The starting design is an 82-residue minibinder set against the BTB domain of human Kelch-like protein 17.

The target reads: CDIVLHVAAKEIRAHKVVLASCSPYFHAMFTNEMSESRQTHVTLHDIDPQALDQLVQFAYTAEIVVGE

The binder begins as: RKINLTKYLDSGLRMLRRVMKVAYDNRGLSVKEQIALVRAEADAETDAIIAMAGDSKKDIADIRILGRLVRKVTISVVRAKQ

Modelled complex:
């Protein structure tokens, strides 16, 4: 993993290429020459942390964990 | 419990990308308008994947869970990006 997403108290480890392939928001973030494109840690504000974690897990394993 | 959607991984990722793209491409519209477009796209994409599932009630239910998750995260992103 080459990036950690900090969403409230959660840390979600991922790869930039995976996030960018699924989201034009991350694609734009990682393809610009801005300081964010070189960061290994990104803080996301006001995003549902449990839902994002579930979706990232789906992108990696094709599974969704329900009821935790 | 875990829901396994391996048969629908490619379709599910395509849905995610398309729903996020609808939000991103329309970021000049109001939040309310973007949310309406996101809901419409997510529902349409969910139905398309369900059509692939045939008569599997389990797969249909699981695909609907995925569609709601994609919609929920995308709406969260739309609200956060103002």
């Amino acid at each position: 993993c080459d990036i950690v997403l900090h969403v409230a108290a959660k840390e979600i480890r991922a790869h930039k290429v995976v996030l960018a392939s699924c989201s034009p928001y991350f694609h734009a973030m990682f393809t610009n020459e801005m300081s964010e494109s070189r960061q290994t840690h990104v803080t996301l504000h006001d995003i549902d942390p449990q839902a994002l974690d579930q979706l990232v897990q789906f992108a990696y394993t094709a599974e969704i964990v329900v009821g935790e | 419990r875990k829901i396994n959607l391996t048969k629908y991984l490619d379709s599910g990722l395509r849905m995610l990308r398309r729903v996020m793209k609808v939000a991103y491409d329309n970021r000049g519209l109001s939040v309310k308008e973007q949310i309406a477009l996101v809901r419409a796209e997510a529902d349409a994409e969910t139905d398309a994947i369900i059509a692939m599932a045939g008569d599997s009630k389990k797969d249909i239910a699981d695909i609907r869970i995925l569609g709601r998750l994609v919609r929920k995260v995308t709406i969260s992103v739309v609200r956060a990006k103002q």

The binder's short opening strand pairs, backbone to backbone, with the target strand carrying Ile64 and Val66. Its first and third helices lie across a largely hydrophobic surface that includes the target's Tyr25, Leu55 and Phe58. All structures and outcomes here are computed predictions, and none comes from an experiment.

Is predicted binding to the target diminished in the L66I variant? Yes, greatly, so the starting sequence remains our working design. Leu66, in the binder's third helix, rests against the target's Phe58 and Ile64, whereas isoleucine reaches only Phe58. Farther off, binder Ser76 loses its hydrogen bond to the target. The two side chains are equal in size, so shape is the likely cause: isoleucine branches closer to the backbone and may fit this spot less well.

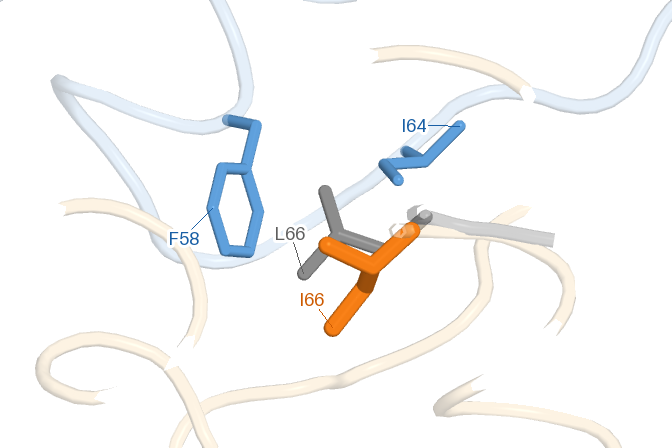
L66I beside target Phe58 and Ile64, with the old side chain gray, the new one orange and the target's residues blue. In every panel, a dashed line is a polar contact in that particular model; some don't hold up in repeat predictions, and the text doesn't count them.

Can S76Q be regarded as beneficial for engagement of the target? Yes, it is predicted to be beneficial, and it enters the working design. In the third helix, serine touches the target's Ile47 and hydrogen-bonds to the backbone of its Asp48. Glutamine does both and also lies against Asp48, as binder Lys72 now does. A larger side chain probably covers this target loop more fully.

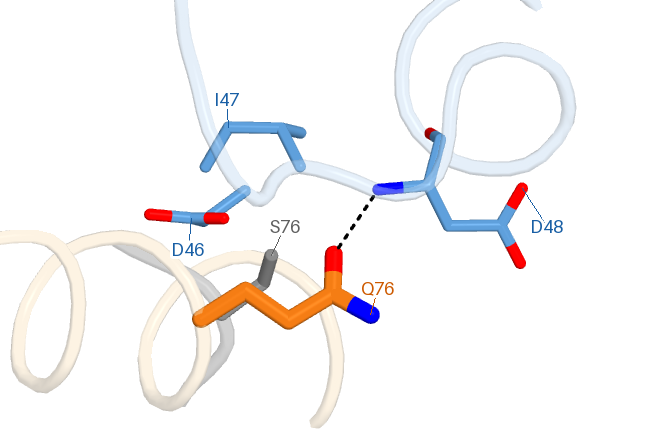
S76Q with target Asp46, Ile47 and Asp48.

Would R1S, K2I and L9K together be considered an affinity-maturing change? Yes, predicted affinity rises slightly, and all three are carried forward. On the binder's strand, Ser1 keeps the pairing with target Val66 and trades packing there for another hydrogen bond, while position 2 shifts from target Val65 to Glu63. In the first helix, Lys9 keeps leucine's contact with target Ala62 but gives up Phe58. The small gain cannot be assigned to any one replacement.

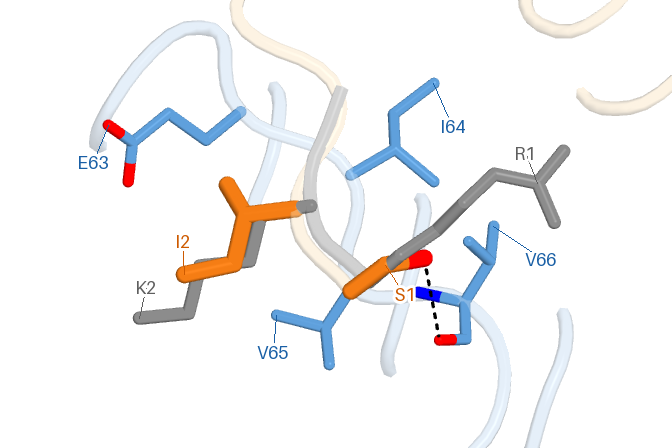
R1S and K2I along target residues Glu63 to Val66.

Is it true, as a colleague might suppose, that the I2W variant binds more poorly than the working design? No, predicted binding is comparable, and Ile2 stays. Tryptophan leans on the target's Glu63 just as isoleucine does. The large ring finds no further partner, which suggests that this strand position has little use for extra bulk.

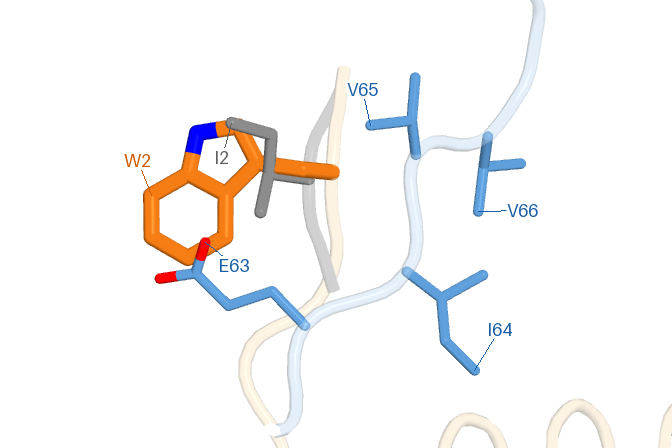
I2W beside target Glu63, Ile64, Val65 and Val66.

Is binding diminished in the variant carrying K9M, L69F and Q82V? Yes, it is predicted to fall sharply, and none is kept. Binder Met9 touches target Ala62 as lysine does, and the binder's last residue has no lasting contact in either form. Leu69, in the third helix, nestles among the target's Ala51, Gln54, Leu55 and Ile64, and phenylalanine there loses Ala51. The first helix also loses contacts with target Tyr25. An oversized ring may be unsettling the fit, although this step does not isolate it.

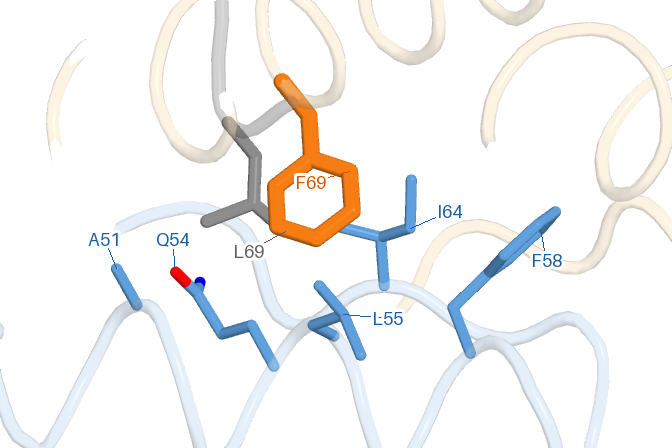
L69F among target Ala51, Gln54, Leu55, Phe58 and Ile64.

Can K72M be regarded as beneficial for engaging the target? No, it is computed to be inconsequential, and lysine remains. From the third helix, Lys72 touches the target's Asp48 and Ala51 and forms a salt bridge with that aspartate. Methionine merely grazes Ala51. The bridge apparently adds little, as often happens when water competes for charged groups.

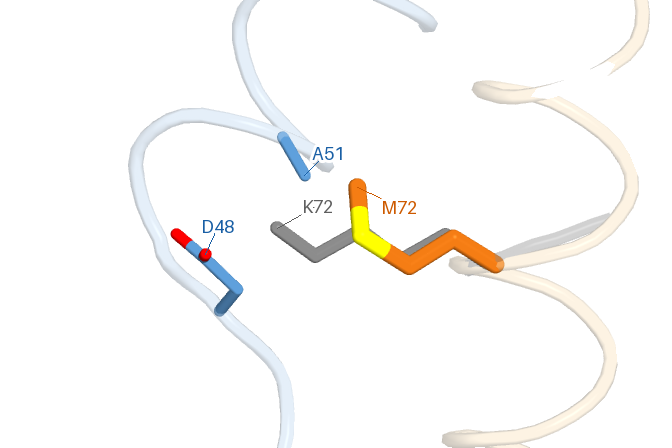
K72M near target Asp48 and Ala51.

Would L16I with V77F count as an affinity-maturing change? Yes, the pair raises predicted affinity, and both join the working design. In the first helix, Ile16 retains leucine's contacts with target Cys22 and Leu55 and adds Phe58. In the third, Val77 meets only target Tyr25, while phenylalanine extends to the target's Phe26 and Ile47 as well. Fuller hydrophobic packing is a plausible reason, with either replacement or both responsible.

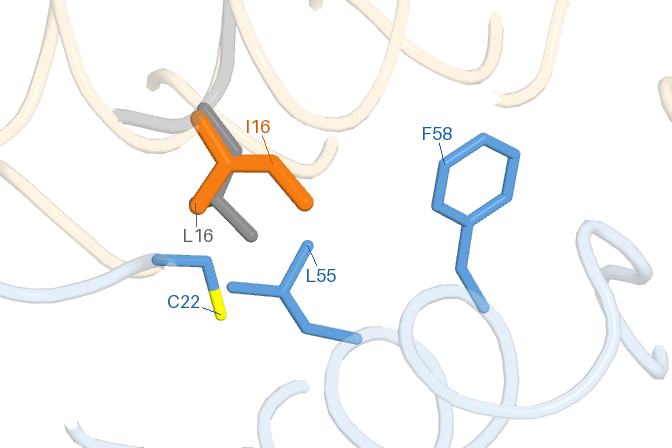
L16I with target Cys22, Leu55 and Phe58.

Is a colleague right to think that the variant with R39K, F77M and Q82S binds more poorly? Yes, predicted binding is weaker, and the working design stands. Binder positions 39, in the second helix, and 82, at the tail, have no stable hold on the target before or after. Binder Met77 reaches the same target residues as phenylalanine, namely Tyr25, Phe26 and Ile47, so the contacts alone do not explain the loss. A rigid ring may suit those aromatic neighbours better than a flexible chain, but the other replacements could contribute.

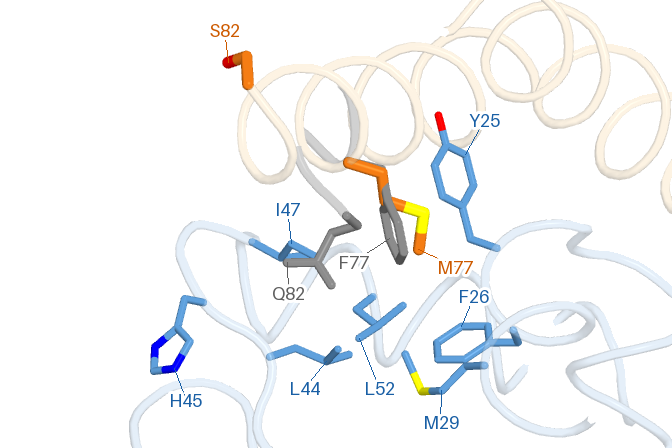
F77M and Q82S with target residues including Tyr25, Phe26, His45 and Ile47.

Is binding diminished by I3L, Q76I and Q82V together? No, predicted binding is undiminished, but it is no better, and they are set aside. Binder Leu3 preserves the backbone pairing with target Ile64 and the contact with Val66. Binder Ile76 stays against target Ile47 but loses glutamine's packing and hydrogen bond at Asp48, while the previously free tail settles on target Tyr25 and Ile47 through Val82. The gains and losses may cancel.

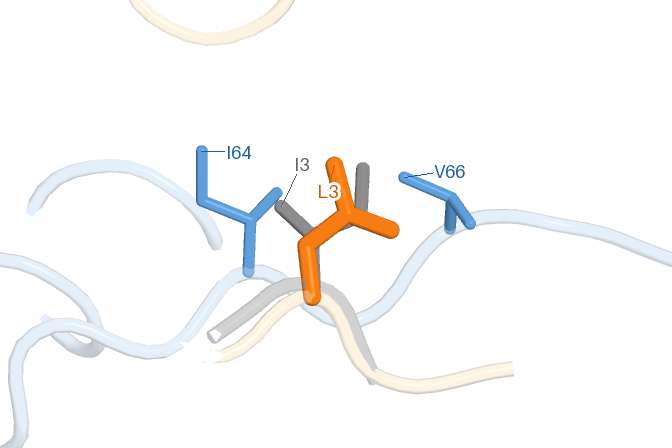
I3L beside target Ile64 and Val66.

Can I2R, M20F and Q82S be regarded as beneficial in combination? No, their modelled effect is negligible, and none is adopted. Binder Arg2 turns a simple contact with target Glu63 into a salt bridge and also reaches Val65. In the first helix, Phe20 keeps methionine's contacts with target Ser23, Pro24 and Tyr25 and adds Leu55, while Ser82 at the tail only brushes the target. Binder Leu69, however, loses target Ile64, which might offset the additions.

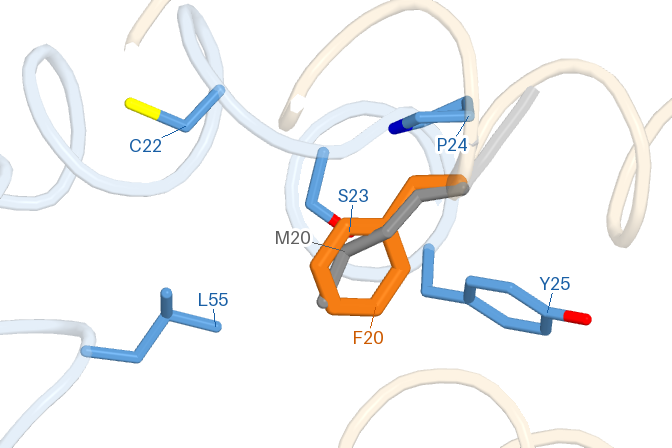
M20F with target Cys22, Ser23, Pro24, Tyr25 and Leu55.

Would S1W with K72Y be considered affinity-maturing? No, predicted affinity stays flat, and the working design is unchanged. Binder Trp1 extends the backbone pairing from target Val66 to Gly67. Binder Tyr72 still lies against target Asp48 and Ala51, with a hydrogen bond in place of lysine's salt bridge. Both positions seem to accept quite different side chains.

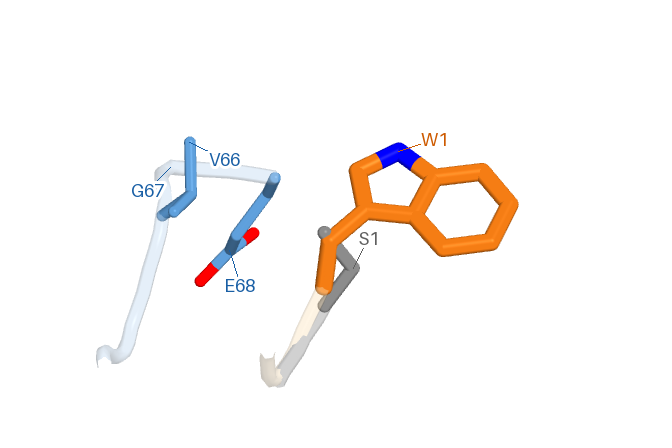
S1W near target Val66, Gly67 and Glu68.

Is it true, as a colleague might argue, that I2R and M20F on their own make the binder hold the target more poorly? No, computed binding is comparable, and neither is retained. Binder Arg2 again bridges to target Glu63. Binder Phe20 gains target Leu55 but this time loses Pro24, and binder Leu69 again parts from target Ile64. Since the pair fares alike with or without Q82S, that tail replacement appears to matter little.

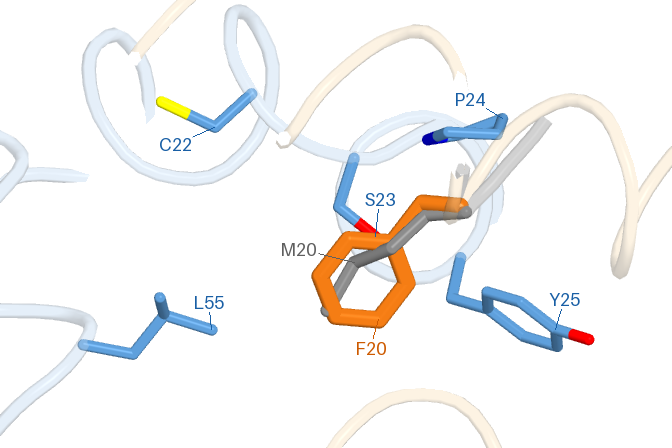
M20F beside target residues Cys22 to Tyr25 and Leu55.

Is binding diminished in the L13I variant? No, it is predicted to be about the same, and leucine stays. In the working design, Leu13 of the first helix touches target Ala59, and isoleucine adds the target's Cys22 and Phe58. Meanwhile binder Arg17 leaves Cys22 and hydrogen-bonds to the backbone of target Ser21. This looks like a rearrangement of contacts with no net advantage.

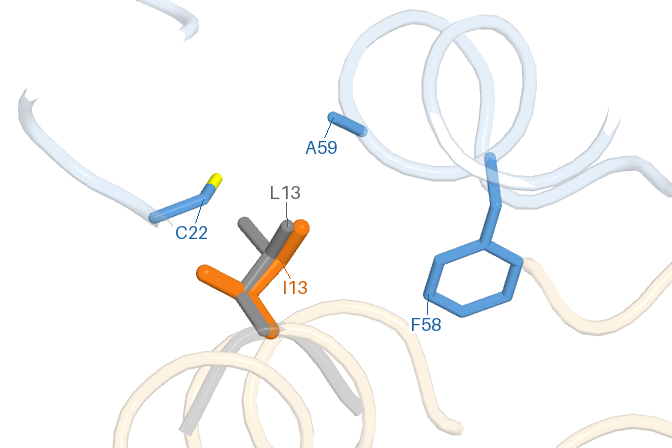
L13I with target Cys22, Phe58 and Ala59.

Can Y24H with V78I be regarded as beneficial for engagement? No, the pair is predicted to be inconsequential and is left out. In the first helix, His24 keeps tyrosine's contacts with target Pro24 and Tyr25 but no longer reaches Ala28. Binder position 78 only skims target Tyr25 with either side chain. The smaller ring at position 24 seems to cover enough of this patch.

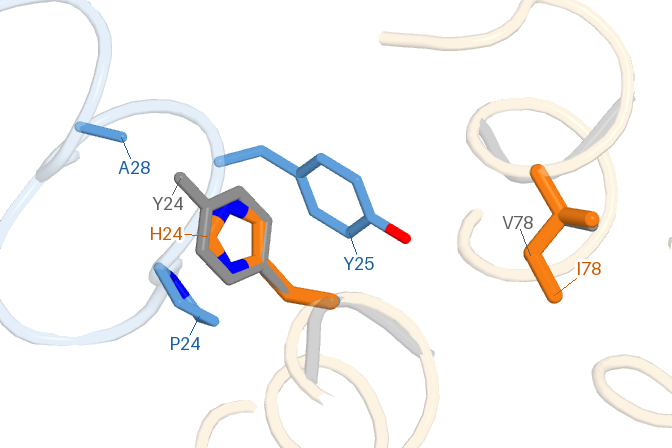
Y24H and V78I near target Pro24, Tyr25 and Ala28.

The best design overall therefore carries R1S, K2I, L9K, L16I, S76Q and V77F. It is predicted to bind far better than the start, and its interface is modelled with confidence.

Its sequence is: SIINLTKYKDSGLRMIRRVMKVAYDNRGLSVKEQIALVRAEADAETDAIIAMAGDSKKDIADIRILGRLVRKVTIQFVRAKQ

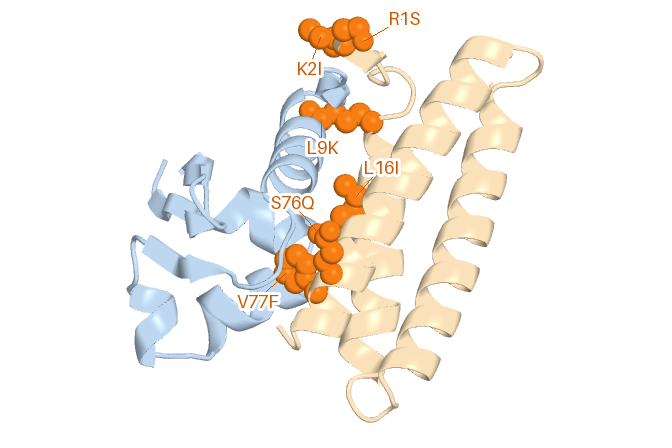
The whole final complex, with the target pale blue, the binder pale orange and the side chains that differ from the start as orange spheres.

What, then, does this target want from a binder? The predictions favor a strand paired with the target's backbone at Ile64 and Val66, and two helices presenting well-fitted hydrophobic side chains. In the binder's third helix they favor leucine at 66, against target Phe58 and Ile64, and leucine at 69, beside target Ala51 and Leu55. They prefer glutamine to serine at binder position 76, along the target's Ile47 and Asp48. They also favor binder Phe77, against target Tyr25 and Phe26, together with binder Ile16, against target Cys22, Leu55 and Phe58.

Binder positions 1, 2, 3, 13, 20, 24 and 72 appear tolerant of the alternatives tried, and extra bulk or a salt bridge there brings no clear predicted gain. The replacement most plainly to avoid is isoleucine at 66. Phenylalanine at 69 and methionine at 77 are also suspect, though each is seen only alongside other replacements.